Antibody recognition of a DUF3127 domain

The surface covered by this antibody is formed by strands and adjoining loops of a DUF3127 domain-containing protein from unclassified Bacteroidales. It is rich in valine, with leucine, proline and isoleucine alongside a few polar residues. The binder is an Fv made of heavy and light variable domains. All structures and outcomes described here come from computation, and none has been measured.

Target sequence: MEIIGKIVVVLPVQTGANKSGKAWSKQVYVLEETDARYPQKVVFELFGEQRIKDADLHIDEVVKLYFSIDGSEYNGKWYSKNNGFRVEKQ

Starting design: VH: EVQLVQSGAEVKKPGESLKISCKGSGYTFTNYLLGWVRQMPGKGLEWMGVIFINIDVSRYSPSFQGQVTISADKSISTAYLQWSSLKASDTAMYYCARYDYEIEGNILYFYMAVWGKGTTVTVSS VL: QSVLTQPPSASGTPGQRVTISCSGSSSKFARLNVYWYQQLPGTAPKLFIYRNDLRASGVPDRFSGSKSGTSASLAISGLRSEDEADYYCAASEDFSPFVVFGTGTKVTVL

Structure prediction before any mutation:
């Protein structure tokens, strides 16, 4: 899925280690749709240190976000998240 | 133990500058937003503004824009609230508070969850 | 200019139910997230209710929040003397750390 919008929130990078001790990083952002009568907002994450570094996203930048919606179930409750896998600065 | 330790009480005169502090401990300081709240004597709570510590970006309530400066020093896990020229009307209790956030679906929620004990500022001639 | 209006005071006897209203300007309030803070005398505010109706950790279940159209409410069932405090509603938009506080309500236990 694709959307063009402005980065309006940049949350801190989160880090940790998985059960095998391998380090992981993720960063959550909010993108606000541009050029729409009723702009929508997308909460998305970038996973992986290199992806975050390569995207180098800053507040007020306009980007084209490529993302997938991922649904998961835990303890009878369903969750969804938007996984960014490609970001293009406009 | 997560704590916000605020600097001690201040007694000042109109026209003086002041910088009060809020030190975060027991957590990764740059991983959270930090806000400031004023409470004038016998009055309610007033939201002043917030800092995104990780990117050094401050945002202010319209009522406080240009009246104060919110900043932080990441190297000592400390945020600041600063006046260049105090007024008697700045006499108040000042709280710092750490935001938590939640993401549910495509919605991001912020809320001030952990509070410092406050710094009393008294400005009188 | 956002102002959240609360009654200045509310009171009850031990065991009674007390409710505190919080109202904002018209249609915009319906889209806001409402929070409730307790401030005991001489202490910092403490988060009691977040996202309209969720209790913060350690908050007794006799405290409940609700929200409809143009108003929100904090209810204290089984009122106790330790509930005597100031209570503030607060609101924020989705995605925003900006907060507007209500005018505050002093709860007295008779």
């Amino acid at each position: 899925m694709e959307i063009i919008g402005k980065i309006v929130v940049v949350l801190p990078v989160q880090t940790g280690a998985n059960k095998s001790g391998k380090a992981w990083s993720k960063q959550v952002y909010v993108l606000e749709e541009t050029d729409a009568r009723y702009p929508q907002k997308v909460v998305f994450e970038l996973f992986g240190e290199q992806r975050i570094k390569d995207a180098d996203l800053h507040i007020d930048e306009v980007v084209k976000l490529y993302f997938s919606i991922d649904g998961s179930e835990y303890n009878g409750k369903w969750y969804s998240k938007n996984n960014g896998f490609r970001v293009e600065k406009q | 133990e997560v704590q916000l330790v605020q600097s001690g009480a201040e007694v000042k005169k109109p026209g003086e500058s002041l910088k009060i502090s809020c030190k975060g401990s027991g957590y990764t300081f740059t991983n959270y937003l930090l806000g400031w709240v004023r409470q004038m004597p016998g009055k309610g709570l007033e939201w002043m503004g917030v800092i995104f510590i990780n990117i050094d970006v401050s945002r202010y309530s319209p009522s406080f824009q240009g009246q104060v400066t919110i900043s932080a020093d990441k190297s000592i896990s400390t945020a600041y609230l600063q006046w260049s020229s105090l007024k008697a009307s700045d006499t108040a209790m000042y709280y710092c508070a750490r935001y938590d956030y939640e993401i549910e679906g495509n919605i991001l929620y912020f809320y001030m969850a952990v509070w410092g004990k406050g710094t009393t500022v008294t400005v009188s001639s | 200019q956002s102002v959240l209006t609360q009654p200045p005071s509310a009171s009850g006897t031990p065991g009674q139910r007390v409710t505190i209203s919080c109202s904002g300007s018209s249609s915009k309030f319906a889209r806001l997230n409402v929070y409730w803070y307790q401030q005991l005398p001489g202490t910092a505010p403490k988060l009691f209710i977040y996202r309209n109706d969720l209790r913060a950790s350690g908050v007794p279940d006799r405290f409940s929040g609700s929200k409809s159209g143009t108003s929100a409410s904090l209810a204290i069932s089984g009122l106790r003397s330790e509930d005597e405090a100031d209570y503030y509603c607060a609101a924020s938009e989705d995605f925003s750390p900006f907060v507007v506080f209500g005018t505050g309500t002093k709860v007295t236990v008779l």

Numbering runs sequentially along each chain. Binder residues are marked heavy or light, and unmarked residues belong to the target. At the outset, heavy CDR-H2 meets V10, P12 and I59, heavy CDR-H3 extends from L11 across V28 and V43 to N82, and light CDR-L3 covers V30, K41 and V43. Each design is compared with the working design, the best so far.

The first design, heavy F52→W + N54→I + I55→V + Y101→V, seems to hurt predicted binding badly. Originally heavy F52 grazes V9 and V10, heavy N54 rests on P12, heavy I55 touches V10 and I59, and heavy Y101 lies against L11 while hydrogen-bonding to Q14. The variant cannot be placed reliably on the target, so its contacts are unknown and no single substitution can be blamed. The starting design is kept.

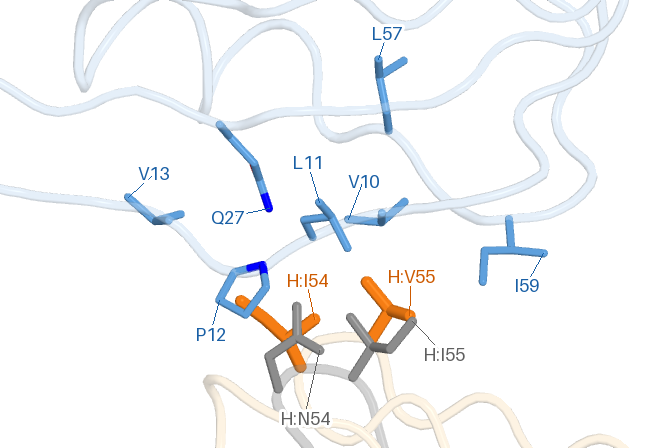
Heavy N54→I and I55→V near V10, P12 and I59, with old side chains in gray, new ones in orange and target residues in blue. Only one of the repeated predictions is pictured each time, with dashes for its possible hydrogen bonds; a bond that most other predictions lack is treated as absent in the text.

Bearing light D94→N + F95→Y, the binder is predicted to bind more strongly. Light 94 has no lasting contact in either form, and the tyrosine at light 95 covers V30, K41 and V43 just as phenylalanine does. An aromatic ring suits the valines and the hydrocarbon stem of the lysine, but unchanged contacts do not explain the gain. Both substitutions enter the working design.

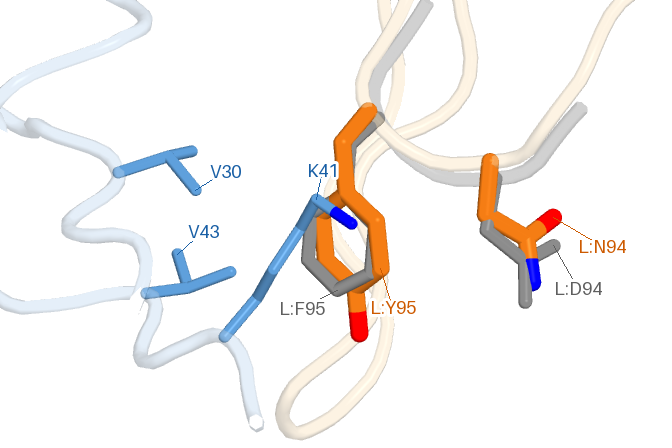
Light F95→Y and D94→N, with V30, K41 and V43.

Heavy L108→W + F110→L is expected to weaken binding greatly. In CDR-H3, heavy L108 sits against V9 and L11, whereas the tryptophan spreads over L11, P12, Q14 and V28. Heavy 110 still touches L11. The binder shifts, bringing heavy F52 onto V9 and V10 but parting heavy N54 from P12, heavy Y101 from L11 and heavy I103 from V28. The bulky indole may win its contacts at its neighbours' expense, and the pair is dropped.

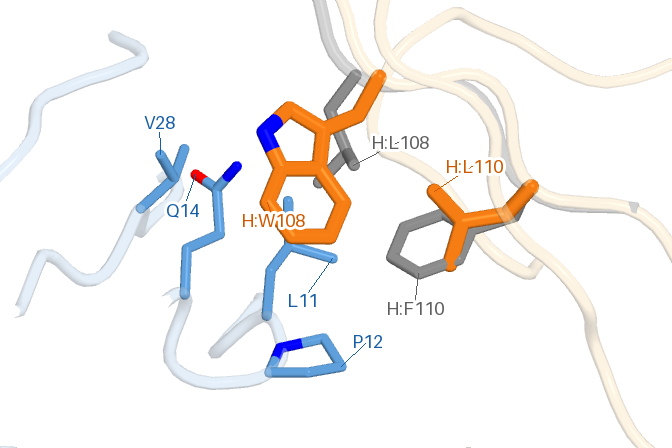
Heavy L108→W and F110→L near L11, P12, Q14 and V28, with the old binder laid onto the new pose.

With heavy L108→F + F110→E, the computed affinity falls sharply. Both original side chains lie against L11, and the variant has no dependable modelled position. A carboxylate would be a poor partner for leucine, although its effect cannot be separated from that of the larger ring at heavy 108. Neither substitution is kept.

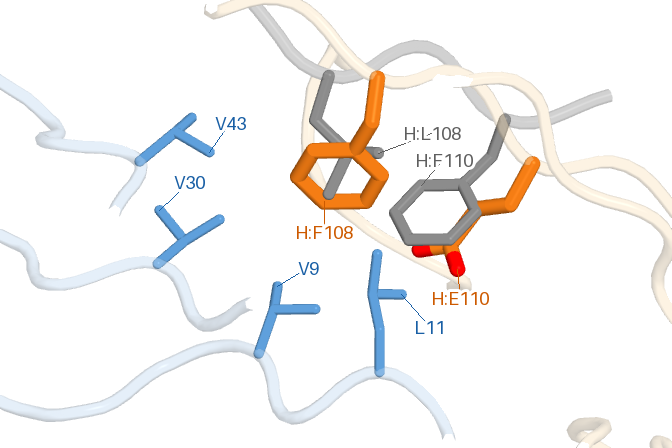
Heavy L108→F and F110→E, with V9, L11, V30 and V43.

Heavy N54→H + Y111→A probably improves binding, according to the prediction. The asparagine in CDR-H2 rests on P12 alone, while histidine reaches L11 as well, offering a flat ring that also carries polar nitrogens. Heavy 111 has no steady contact before or after. The histidine is thus the likelier source of the gain, though an indirect effect of the alanine remains possible. Both join the working design.

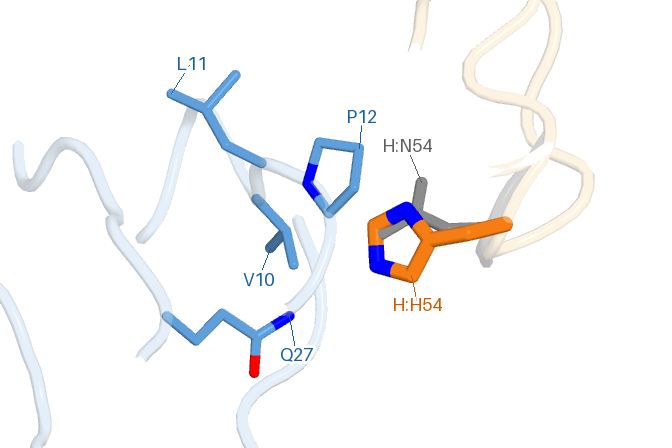
Heavy N54→H beside V10, L11 and P12.

The combination heavy V57→L + S58→T + I107→L + light V99→M seems to help modelled binding. Valine at heavy 57 only brushes I59, and the longer leucine settles against it. Heavy 107 stays at the fringe of V43, while heavy 58 and light 99 make no regular contact. Meanwhile heavy I55 leaves I59, heavy I103 leaves V43, and a salt bridge between heavy R59 and D60 disappears. A better hydrophobic fit at I59 may outweigh these losses, but it is not tested alone. All four substitutions are carried forward, and in this working design heavy H54 also hydrogen-bonds to the backbone of V10 and L11.

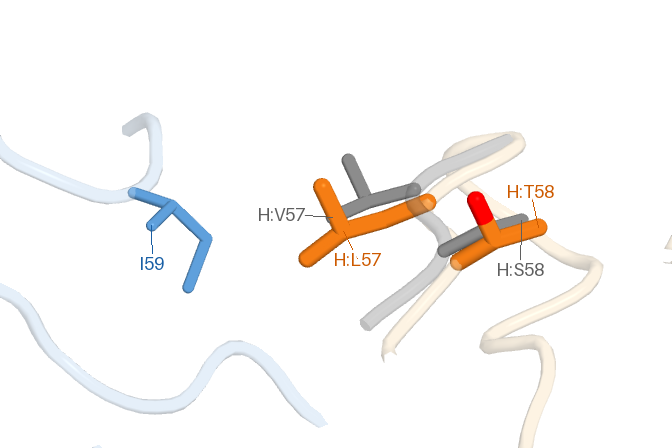
Heavy V57→L and S58→T, with I59.

Bearing heavy H54→I + G105→T, the binder is expected to bind much less strongly. Isoleucine keeps P12 but loses the contact with L11 and cannot form the side-chain hydrogen bonds. The threonine in CDR-H3 skims W78, Y79 and S80, where glycine skims V43 and S80. Heavy I55 regains I59 and heavy E104 meets Y79, apparently without making up the loss. The working design is unchanged.

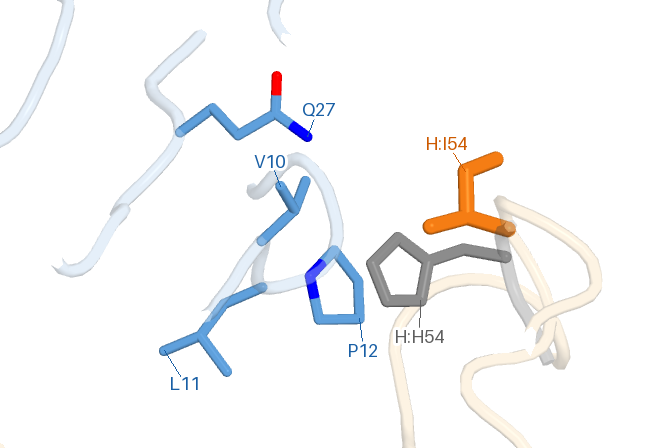
Heavy H54→I beside V10, L11 and P12.

Heavy H54→Y + N106→G is expected to weaken binding severely. Tyrosine lies over P12 and V13, without the histidine's bonds to V10 and L11. Glycine merely grazes V43, giving up the hydrogen bonds that heavy N106 makes to N82 and to the backbone of K41 and V43. Polar anchoring is lost in both loops, and either loss could contribute. The pair is set aside.

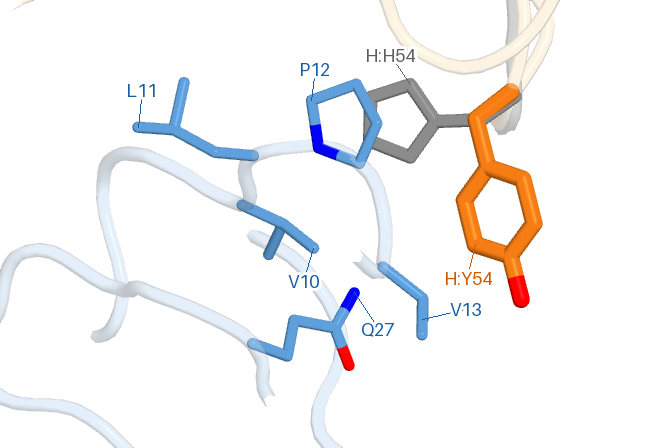
Heavy H54→Y, with V10, L11, P12 and V13.

With heavy F52→D + H54→L, the predicted affinity drops steeply. Leucine touches only V13, abandoning the histidine's site at V10, L11 and P12. Aspartate replaces a ring that brushes V9 and V10 with a charge at the edge of V10 and P12, an unpromising nonpolar setting. New contacts form with P12 and Q14, but heavy N106 loses its bond to K41 and light Y95 leaves V43, suggesting a disturbance across the interface. Neither substitution is retained.

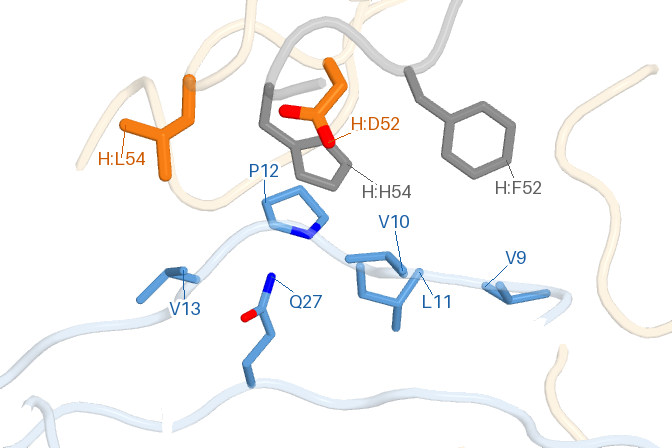
Heavy H54→L and F52→D near V9, V10, L11, P12 and V13.

Heavy I103→F + L108→I probably impairs binding greatly in the model. Phenylalanine keeps the isoleucine's contact with V28 and adds L11, while the new isoleucine at heavy 108 turns from L11 to V30 and V43. Both positions remain hydrophobic, so the loss may reflect shape: a ring and a β-branched side chain divide this surface differently. The working design stands.

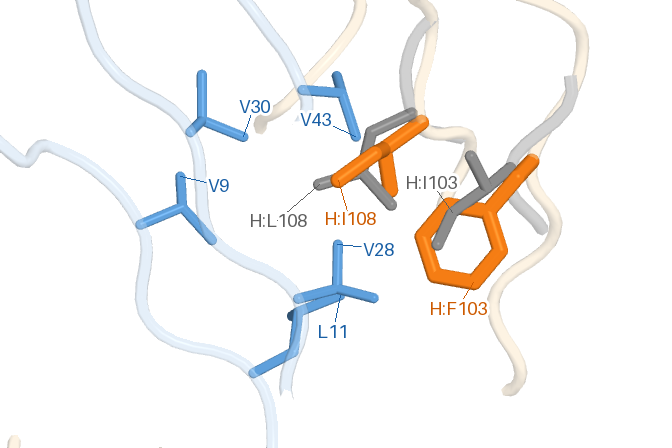
Heavy L108→I and I103→F, with L11, V28, V30 and V43.

Heavy H54→N + light D53→N seems to hurt computed binding considerably. The restored asparagine touches P12 but neither lies against L11 nor bonds to the backbone, and added contacts elsewhere with P12, V42 and V43 do not compensate. Light 53, in CDR-L2, has no steady contact in either form, so this comparison comes closest to isolating the histidine. Asparagine can form hydrogen bonds, which suggests that the ring's reach and geometry matter too. The pair is discarded.

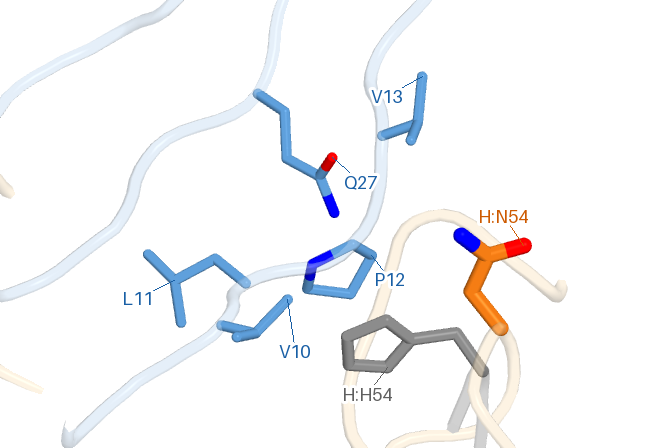
Heavy H54→N beside V10, L11 and P12.

Bearing heavy L33→Q + I55→Q + L107→I + light Y95→D, the binder is predicted to bind far less strongly. Glutamine at heavy 55 keeps V10, adds H58 and hydrogen-bonds to the backbone of the target's L57 and I59. Heavy 33 comes just within reach of V10, and heavy 107 remains marginal. However, aspartate at light 95 keeps V30 and K41 but gives up V43, and heavy H54 slips off L11. The new bonds, even with the salt bridge to D60 restored, may not repay the lost hydrophobic cover. None of the substitutions is kept.

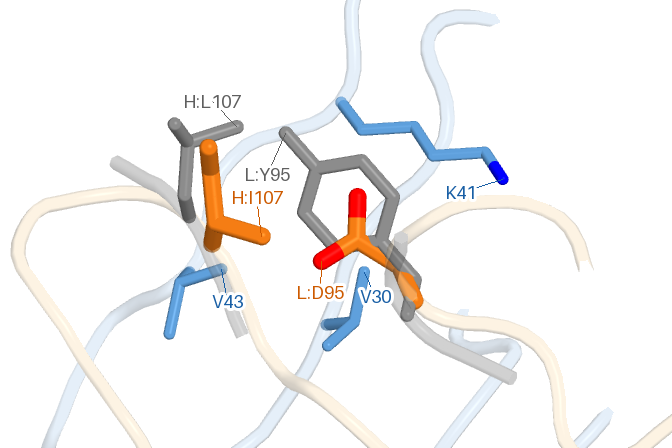
Light Y95→D and heavy L107→I, with V30, K41 and V43.

Heavy I55→T + F110→L is expected to weaken binding markedly. Threonine loses the isoleucine's hold on V10, and leucine only just reaches L11, against which the phenylalanine lies. Each smaller side chain withdraws from a hydrophobic partner, which plausibly accounts for the result despite gains at P12, V42 and V43. The working design is retained.

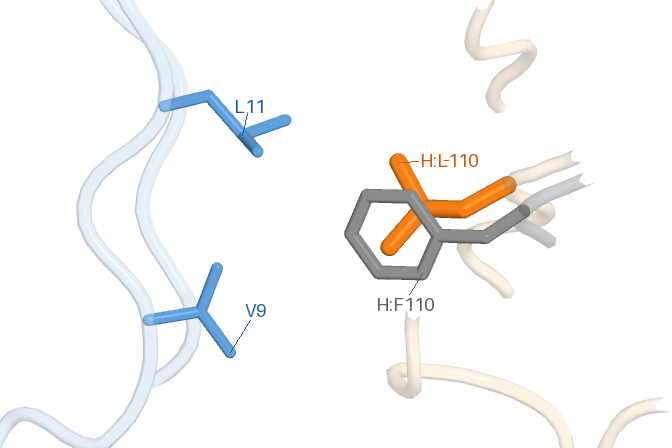
Heavy F110→L near V9 and L11.

With heavy L33→M + F52→L, the modelled affinity falls a long way. Heavy 33, in CDR-H1, has no persistent contact either way, and heavy 52 goes from brushing V9 and V10 to brushing V10 alone. Such small differences do not explain the loss, though these residues may support the neighbouring loops. Both substitutions are dropped.

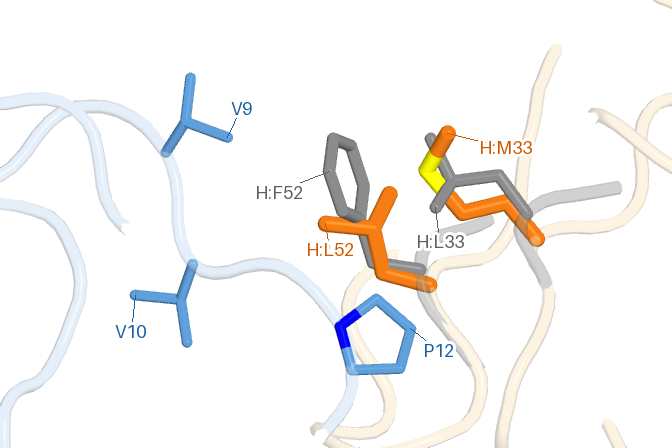
Heavy F52→L and L33→M near V9, V10 and P12.

Heavy Y101→F + I103→M + G105→N + light Y95→E probably impairs binding severely, as computed. Heavy 101 adds P12 to L11, heavy 103 adds V43 to V28, and the new asparagine meets Y79 and bonds to the backbone of S80. Heavy N106, however, trades its backbone bonds with K41 and V43 for bonds to S80 and the backbone of N82. Glutamate at light 95 leaves K41, despite its opposite charge, and stays against V30 and V43. The displaced anchor and a charge beside valines are both plausible costs, and the design is set aside.

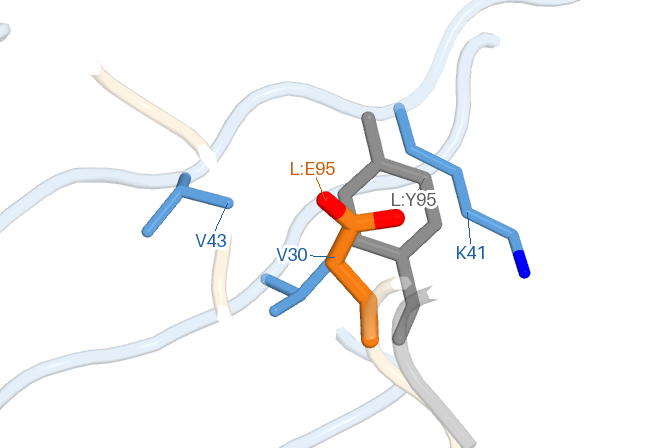
Light Y95→E, with V30, K41 and V43.

Heavy H54→Y + I55→N seems to hurt predicted binding greatly. Tyrosine again lies on P12 and V13 without bonding to the backbone, and asparagine only skims V10, where isoleucine sits closely. CDR-H2 appears to lose both polar and hydrophobic purchase on this stretch, and the pair is not kept.

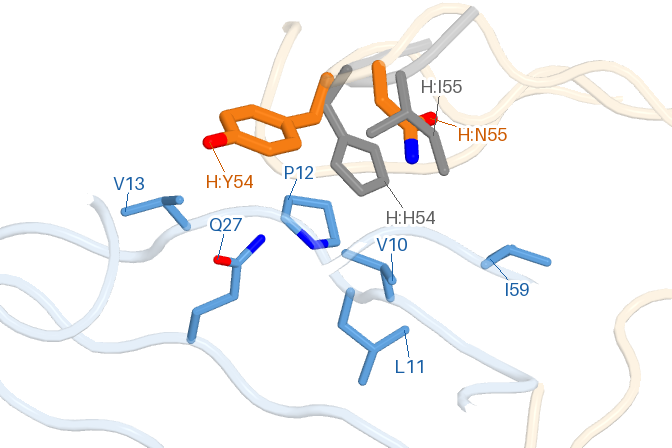
Heavy H54→Y and I55→N near V10, L11, P12, V13 and I59.

The best design overall is the sixth, which carries heavy N54→H + V57→L + S58→T + I107→L + Y111→A + light D94→N + F95→Y + V99→M. It is predicted to bind far better than the starting design, and its interface is modelled with confidence.

Final design: VH: EVQLVQSGAEVKKPGESLKISCKGSGYTFTNYLLGWVRQMPGKGLEWMGVIFIHIDLTRYSPSFQGQVTISADKSISTAYLQWSSLKASDTAMYYCARYDYEIEGNLLYFAMAVWGKGTTVTVSS VL: QSVLTQPPSASGTPGQRVTISCSGSSSKFARLNVYWYQQLPGTAPKLFIYRNDLRASGVPDRFSGSKSGTSASLAISGLRSEDEADYYCAASENYSPFMVFGTGTKVTVL

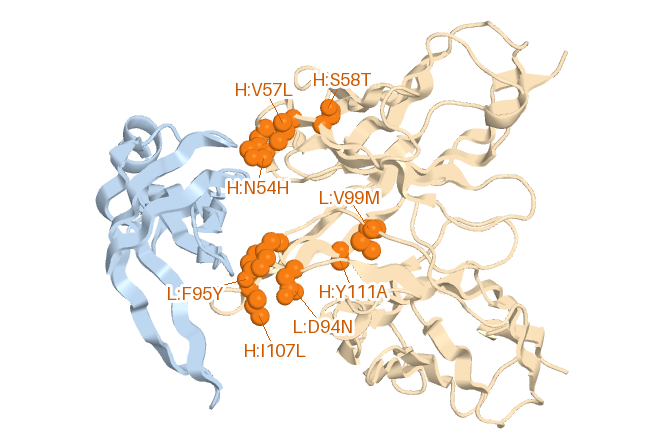
The final complex, with the target in pale blue, the binder in pale orange and side chains that differ from the start as orange spheres.

On this target, the predictions favor closely fitted hydrophobic side chains combined with hydrogen bonds to exposed backbone. Histidine at heavy 54 supplies both, lying against L11 and P12 and bonding to V10 and L11. Asparagine at heavy 106 anchors CDR-H3 to K41, V43 and N82. Around them, the favored arrangement has heavy Y101, L108 and F110 on L11, heavy I55 on V10, heavy L57 on I59, heavy I103 on V28, and an aromatic ring at light 95 across V30, K41 and V43.

The predictions disfavor designs that replace the histidine, put acids at heavy 52, heavy 110 or light 95, shrink heavy 55 or 110, or reshape heavy 108. Even the peripheral heavy F52 is best left in place. Because substitutions are always tested in groups, these preferences are inferences, but additional contacts repeatedly fail to help when established ones are displaced.